The target is a bacterial HicB-like antitoxin domain-containing protein.

Target sequence: MKFTIEVDQEIDGRWIAEILEIPGVLKYGNSQHEAIAQAEALALRVLAERIEEGEQLVEPISITFAA

Starting antibody Fv, with heavy and light chains each numbered sequentially: VH: QITLKESGPTLVKPTQTLTLTCTFSGFSLVFDGAQVSWIRQPPGKALEWLASINFANEKHNNPSLKSRLTVTKDTSKNQVVLTMTNMDPVDTATYYCARGLVTREEGLRFDIWGQGTLVTVSS VL: DIQMTQSPSSLSTSVGDRVTITCRASQDIRNYLAWYQQKPGKAPKLLIYAADKLESGVASRFSGSGSGTDFTFTISSLQPEDVATYFCQQWDENGVTFGQGTKLEIK

Predicted complex (target, then binder):
Amino acid sequence: MKFTIEVDQEIDGRWIAEILEIPGVLKYGNSQHEAIAQAEALALRVLAERIEEGEQLVEPISITFAA
Amino acid sequence: QITLKESGPTLVKPTQTLTLTCTFSGFSLVFDGAQVSWIRQPPGKALEWLASINFANEKHNNPSLKSRLTVTKDTSKNQVVLTMTNMDPVDTATYYCARGLVTREEGLRFDIWGQGTLVTVSS
Amino acid sequence: DIQMTQSPSSLSTSVGDRVTITCRASQDIRNYLAWYQQKPGKAPKLLIYAADKLESGVASRFSGSGSGTDFTFTISSLQPEDVATYFCQQWDENGVTFGQGTKLEIK
């Protein structure tokens, strides 16, 4: 499964990153790298919870984040 | 249809702990990427956001009340629970739960609200 | 912590008039602003989000504009059913703040 990362910089210098394919996944960071890493981590937690709630993924599971 | 409903006591004595339950239906936190927030309104006054919990169990509390507030979820029951300690007469308000949706492009909005429950804090 | 200053606090005007309500944020919030209508005894109803986007099912006489720190909510022609209190709402990563509200009445 492939996730698209969008990142932008706020006027105050903070960075915001969003994973477009997962509604509600967005994170702030003090750097572009930090914001992206936090959004990626949140996306993985969402996938873990979806699997625990019964979502079936095609095996082998492959996850790609692209900016 | 999407609904949220608040339940819990309507009368609480000072110093007691308030526990409110938001029961929702028609959407999934994890599959819809939603959050649930608790928001209160003292009679005749402004709305005050209290706390939120999202699909990934990320929690945020209003900093002015943070030590008093606990929010948890039970995904299997479609419930979000607010606990607020050390109640005082100034905490008398209508308490709402609301669904929140957020994107980077549009920010956060509360598109569906419960009807609210009035909690009176009185000796 | 972001403060929202809403004005006026109350407004009395006539059916058919144009109504304008403003919100000012203490710092830049981009377009992360929503407007709500609340009638007595009822929960708030979302009207506008992302500063200028009309929520589905909301009458087109309601509109919003602005970005950054200064935001405006407009009712193009006041109707009797628009008697309510109106609130703005901001969001950032640290939380949510509502404006104090504008009570709208008909003369």

All structures and binding changes described here are computed predictions, not measurements.

## Mutant 1: heavy-chain F31V and R104H

The variant carrying heavy-chain F31V and R104H is predicted to associate with the target about as readily as the parent, meaning the best design so far, here the starting Fv. One swap trims an aromatic ring in CDR-H1 to a small branched group, and the other replaces a long cation in CDR-H3 with a mostly neutral ring. Neither position can be placed reliably on the target before or after, and both swaps are dropped.

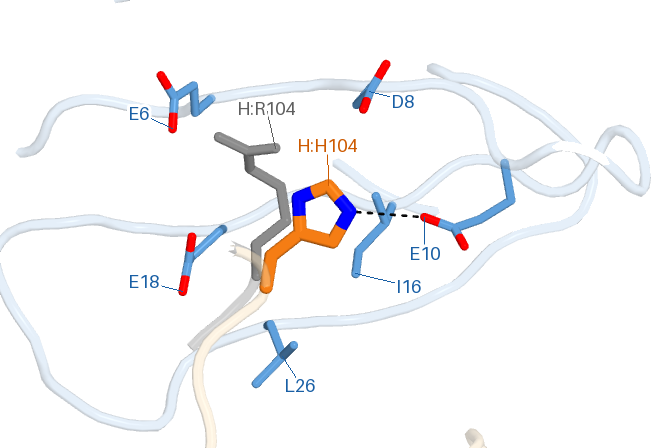
Heavy-chain R104H with target Glu6, Asp8, Ile16 and Glu18, showing the old side chain in gray, the new one in orange and target residues in blue. In every panel, a dashed line is a polar contact in that particular model; the description keeps to bonds found in a majority of the models.

## Mutant 2: heavy-chain F31M

On this prediction, heavy-chain F31M would leave binding about the same. Methionine keeps the position hydrophobic while exchanging a rigid ring for a flexible chain. The binding geometry remains uncertain, so there are no contacts to compare, and the parent stays.

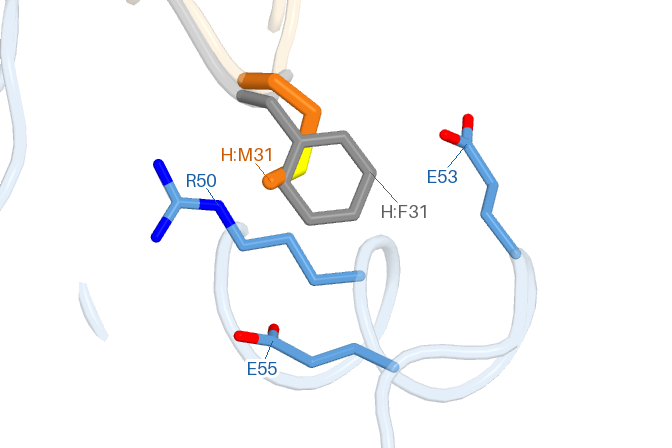
Heavy-chain F31M with target Arg50, Glu53 and Glu55.

## Mutant 3: light-chain R30S

According to the prediction, the light-chain R30S variant binds much as the parent does. This CDR-L1 position loses its positive charge and most of its reach at no apparent cost. Without a settled docking arrangement, that says little about what arginine could do in a formed interface. The swap is not kept.

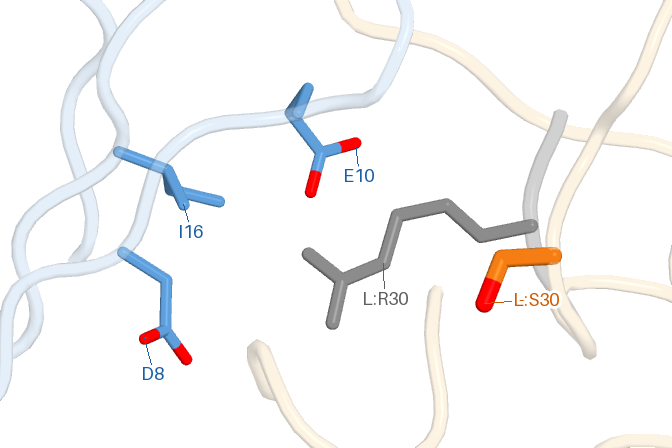
Light-chain R30S with target Asp8, Glu10 and Ile16.

## Mutant 4: light-chain D28F and R30N

Taken as a pair, light-chain D28F and R30N appear neutral for predicted binding. This time the model does locate the new CDR-L1 side chains: Phe28 rests against target Ile11, and Asn30 hydrogen-bonds to target Glu10. Both pairings are chemically sensible, but plausible contacts do not guarantee a gain, and the parent is unchanged.

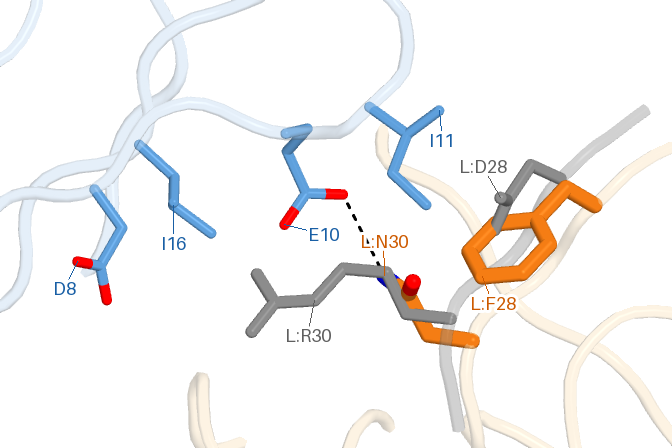
Light-chain D28F and R30N with target Asp8, Glu10, Ile11 and Ile16.

## Mutant 5: heavy-chain R104D

The heavy-chain R104D variant is predicted to engage the target less strongly than the parent. The swap shortens a CDR-H3 side chain and reverses its charge. The target is rich in acidic residues, so repulsion is a reasonable guess, though neither design offers dependable contacts to confirm it. Heavy-chain Arg104 stays.

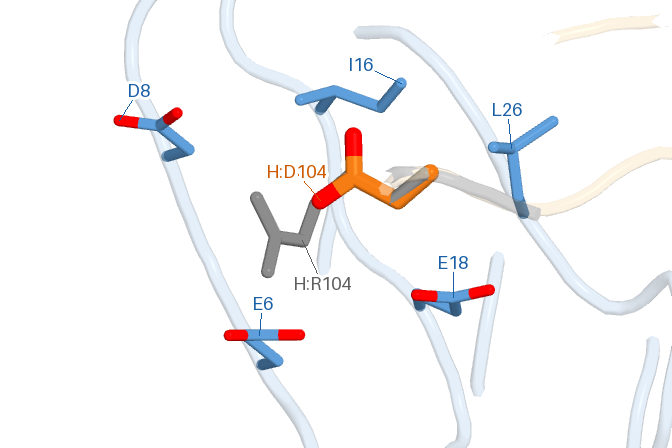
Heavy-chain R104D with target Glu6, Asp8, Ile16 and Glu18.

## Mutant 6: heavy-chain E58D and E105D

With heavy-chain E58D and E105D, the Fv is expected to associate about as readily as the parent. Each swap, one in CDR-H2 and one in CDR-H3, keeps a negative charge and removes a methylene group. Their placement on the target is unresolved, and both glutamates are retained.

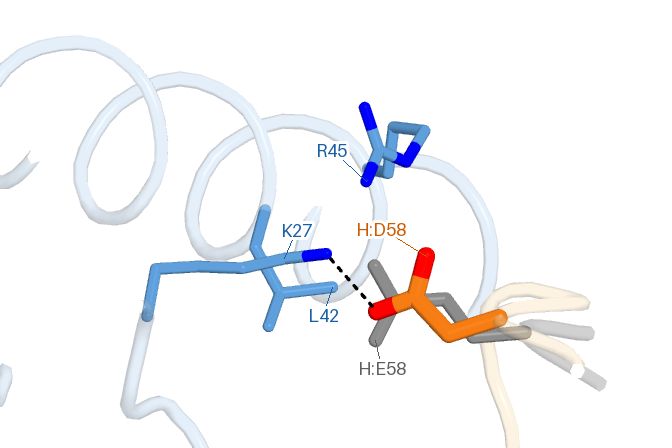
Heavy-chain E58D with target Lys27, Leu42 and Arg45.

## Mutant 7: light-chain Y32W

As modelled, light-chain Y32W would make little difference to binding. Tryptophan gives CDR-L1 a broader aromatic face without the hydroxyl, but neither ring has a trustworthy position against the target. The tyrosine remains.

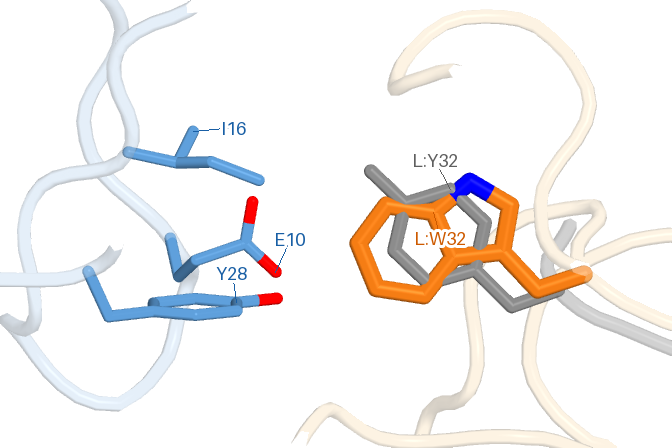
Light-chain Y32W with target Glu10, Ile16 and Tyr28.

## Mutant 8: heavy-chain F55Y

The prediction has the heavy-chain F55Y variant binding about as well as the parent. The swap adds a hydroxyl in CDR-H2 while preserving the bulky ring, so it probes polarity more than size. The docking is still undefined, and the swap is set aside.

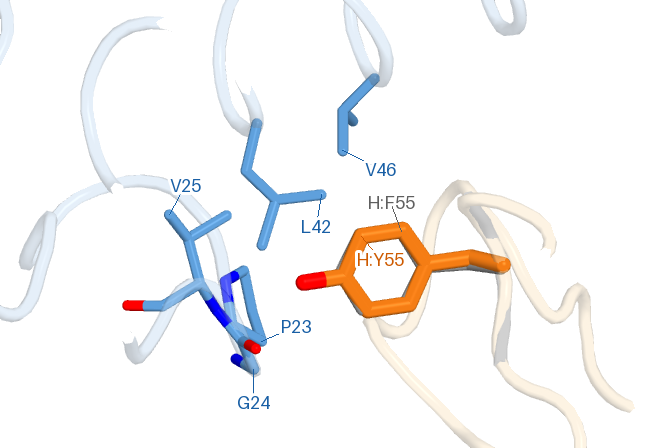
Heavy-chain F55Y with target Gly24, Val25, Leu42 and Val46.

## Mutant 9: heavy-chain F55V

Taken on its own, heavy-chain F55V appears to favor binding by a large margin in the model. Where the parent has no reliable placement, the mutant docks with heavy-chain Val55 against Leu42 and Val46 on the target's helix.

Valine is hydrophobic like phenylalanine, but much more compact. Since tyrosine brings no gain, the likely reading is that this patch accepts a small aliphatic group, while an aromatic ring keeps the surfaces from meeting. This mutant becomes the parent.

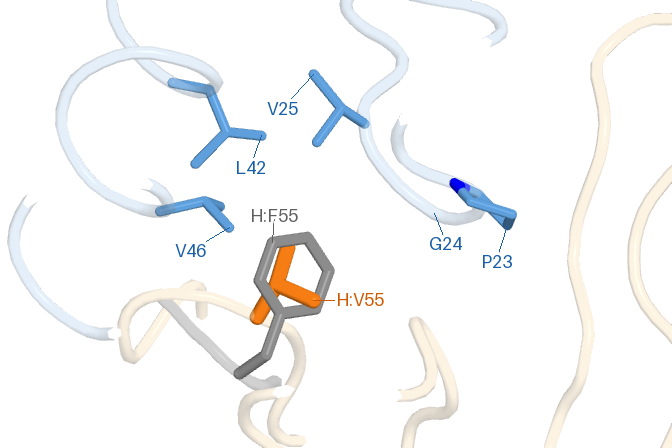
Heavy-chain F55V with target Gly24, Val25, Leu42 and Val46.

## Mutant 10: heavy-chain R104F

The heavy-chain R104F variant is computed to engage the target less strongly than the parent. Heavy-chain Arg104 forms salt bridges with target Glu6 and Asp8, lies against Ile16 and Glu18, and makes a backbone hydrogen bond to Glu18. Phenylalanine preserves that packing and the backbone bond, and even touches Asp8, but cannot pair with a negative charge. The lost salt bridges probably explain the decline, which also fits R104D. The arginine is kept.

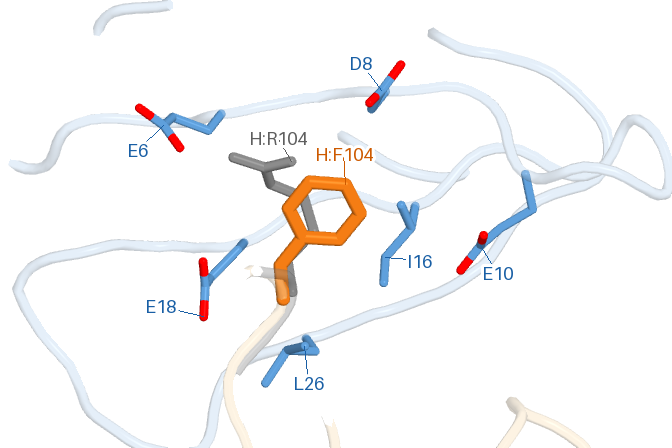
Heavy-chain R104F with target Glu6, Asp8, Ile16 and Glu18.

## Mutant 11: heavy-chain A56V

The heavy-chain A56V variant is predicted to associate far less readily than the parent. In CDR-H2, Ala56 sits against target Arg45 and Val46, with a backbone hydrogen bond to target Glu49. Valine adds contact with target Leu42 but loses that bond.

The effects spread through the heavy chain: Val55 shifts from target Val46 to Glu49, Lys73 loses its salt bridge to target Glu49, and Phe31 leaves target Glu53. The extra methyl groups seem to displace a closely fitted loop, and the alanine stays.

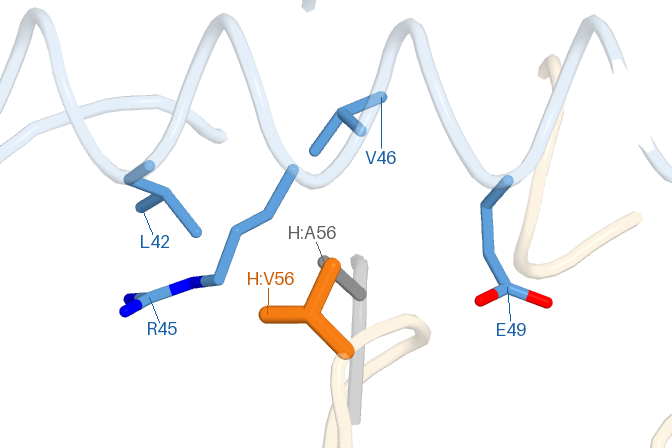
Heavy-chain A56V with target Leu42, Arg45, Val46 and Glu49.

## Mutant 12: heavy-chain G33D and light-chain R30K

On this prediction, heavy-chain G33D with light-chain R30K would make binding much weaker. Gly33 in CDR-H1 only grazes target Pro23 and Gly24, whereas aspartate presses against target Ile22 and Pro23 and forms a salt bridge with Arg50. Light-chain Arg30 pairs with both target Asp8 and Glu10, but lysine holds only Glu10.

Despite some new contacts elsewhere, heavy-chain Val55 and Ala56 both lose target Val46, and Ala56 trades target Arg45 for Leu42. Crowding at the former glycine, lysine's narrower reach, or both could be responsible. Neither swap is kept.

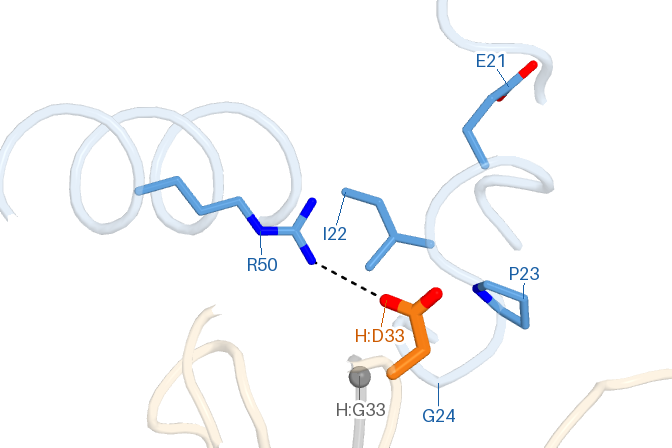
Heavy-chain G33D with target Ile22, Pro23, Gly24 and Arg50.

## Mutant 13: light-chain D28E and R30Y

According to the prediction, the variant with light-chain D28E and R30Y binds worse than the parent. Light-chain Glu28 leans on target Ile11 just as aspartate does. Light-chain Tyr30 lies against target Glu10 and Ile11 and hydrogen-bonds to the Ile11 backbone, but gives up arginine's salt bridges to Asp8 and Glu10. Lost charge pairing is a plausible cause, although the swaps are not separated and some heavy-chain contacts also shift. The parent stands.

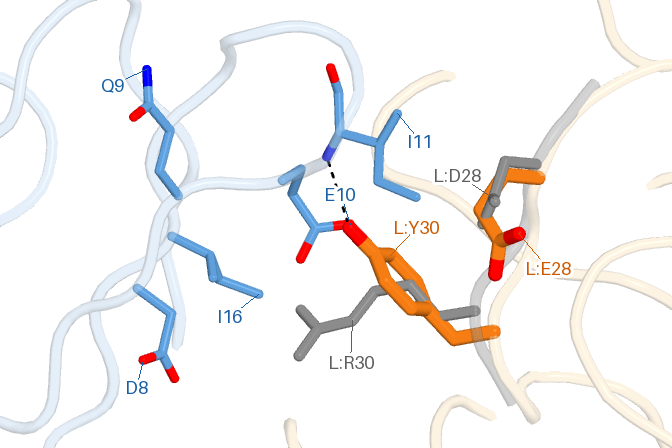
Light-chain D28E and R30Y with target Asp8, Glu10 and Ile11.

## Mutant 14: heavy-chain V55H and light-chain W91V

The variant with heavy-chain V55H and light-chain W91V is expected to engage the target far less strongly than the parent. Heavy-chain Val55 covers target Leu42 and Val46, and Trp91 in CDR-L3 rests on target Leu26. After the swaps, neither position has a dependable placement. A polar ring at the first site and a much smaller side chain at the second could each undermine hydrophobic packing. Both are discarded.

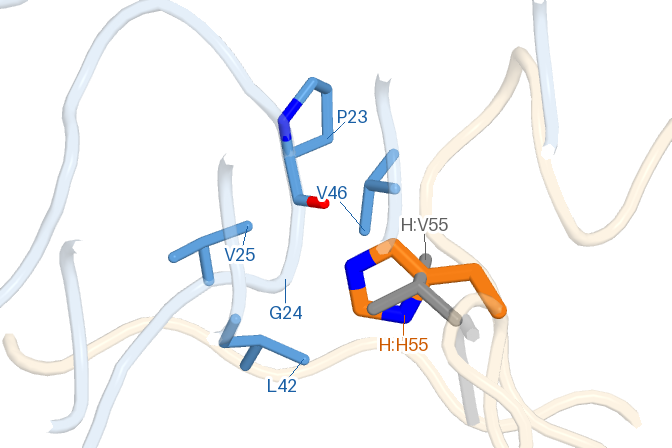
Heavy-chain V55H with target Gly24, Val25, Leu42 and Val46.

## Mutant 15: heavy-chain N54M and L101F

With heavy-chain N54M and L101F, the Fv is predicted to associate more readily than the parent. Neither position, in CDR-H2 and CDR-H3 respectively, touches the target consistently before or after. Elsewhere, heavy-chain Phe31 gains a backbone hydrogen bond to target Arg50, and heavy-chain Val55 reaches target Gly24. Meanwhile, heavy-chain Ala56 loses its bond to target Glu49, and light-chain Glu93 its packing against target Arg14.

The swaps may act indirectly on loop shape, but the contacts do not clearly explain the gain. Both are carried forward in the new parent.

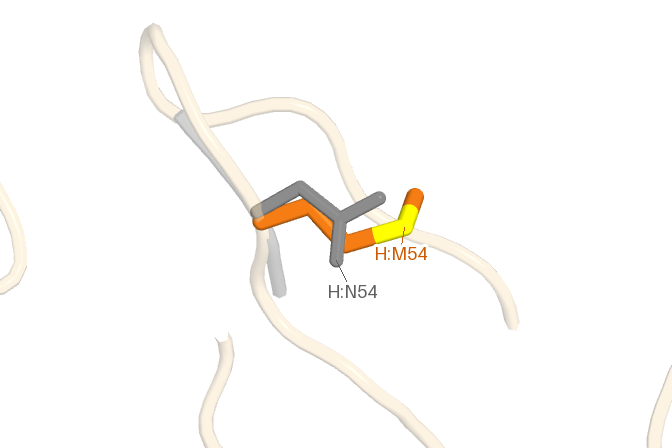
Heavy-chain N54M, with no target residue near enough to be drawn.

## Mutant 16: heavy-chain F101L and T103S

As modelled, heavy-chain F101L and T103S would leave binding essentially unchanged. In CDR-H3, the restored Leu101 still has no lasting target contact, and Ser103 brushes target Glu18 and Leu26 as lightly as threonine does. This hints that heavy-chain Met54 matters more than Phe101, although the accompanying T103S prevents a clean test. The parent is retained.

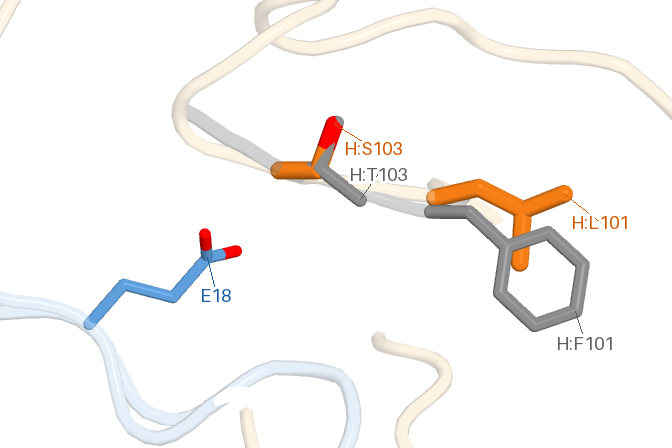
Heavy-chain F101L and T103S with target Glu18.

## Mutant 17: heavy-chain V55I and V102M

The prediction has the variant with heavy-chain V55I and V102M binding worse than the parent. Heavy-chain Ile55 keeps target Gly24 and Val46 but exchanges Leu42 for Val25, while Met102 in CDR-H3 meets target Leu26 as valine does. Hydrogen bonds gained between heavy-chain Ala56 and target Glu49, and between heavy-chain Thr75 and target Glu53, do not compensate. Even one extra carbon may be too much at heavy-chain position 55, though the methionine could also be responsible. Neither swap is adopted.

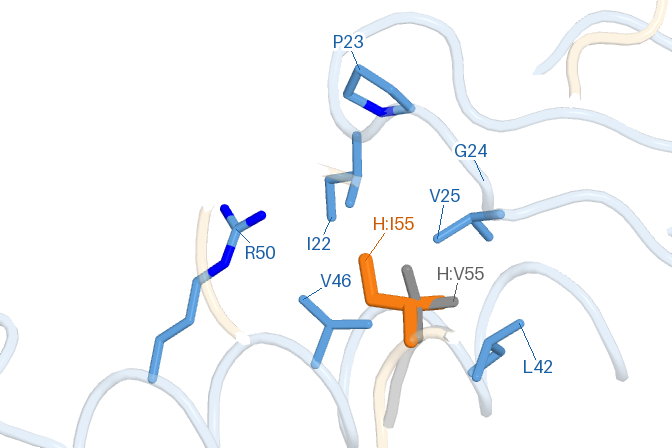
Heavy-chain V55I with target Gly24, Val25, Leu42 and Val46.

## The resulting design

The best design overall is mutant 15, which carries heavy-chain N54M, F55V and L101F. It is predicted to bind far better than the starting Fv, with a confidently modelled interface.

Final sequence: VH: QITLKESGPTLVKPTQTLTLTCTFSGFSLVFDGAQVSWIRQPPGKALEWLASIMVANEKHNNPSLKSRLTVTKDTSKNQVVLTMTNMDPVDTATYYCARGFVTREEGLRFDIWGQGTLVTVSS VL: DIQMTQSPSSLSTSVGDRVTITCRASQDIRNYLAWYQQKPGKAPKLLIYAADKLESGVASRFSGSGSGTDFTFTISSLQPEDVATYFCQQWDENGVTFGQGTKLEIK

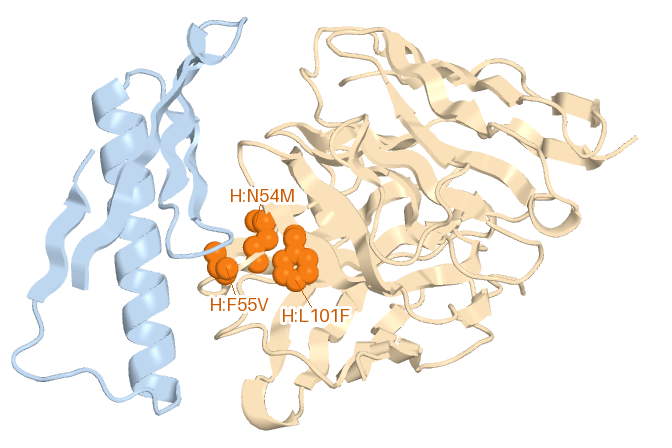
The whole final complex, with the target in pale blue, the binder in pale orange and side chains that differ from the start as orange spheres.

## What this target wants

The predictions favor compact hydrophobic side chains against the target's helix. Heavy-chain Val55, the only single swap to give a large gain, meets target Gly24, Leu42 and Val46, while heavy-chain Ala56 fits against target Arg45 and Val46. Around them, heavy-chain Val30 and Phe31 contact target Arg50 and Glu53, heavy-chain Glu58 pairs with target Lys27 and Arg45, and heavy-chain Lys73 pairs with target Glu49. Heavy-chain Met54 and Phe101 are favored as a pair, apparently indirectly.

Along the target's strands, the predictions favor complementary charges. Heavy-chain Arg104 pairs with target Asp8, and light-chain Arg30 with target Asp8 and Glu10, the evidence being firmer for Arg104. Light-chain Asp92 and Glu93 answer target Arg14, while heavy-chain Val102 and light-chain Trp91 supply hydrophobic contact with target Leu26 and Tyr28, respectively.

The predictions argue against rings at heavy-chain position 55, added bulk at 56, and an acidic or purely hydrophobic residue at 104. Paired swaps also suggest caution about enlarging heavy-chain Gly33, shrinking light-chain Trp91 or replacing light-chain Arg30. A swap that looks neutral before the Fv has a defined docking arrangement should not be assumed harmless once the interface forms.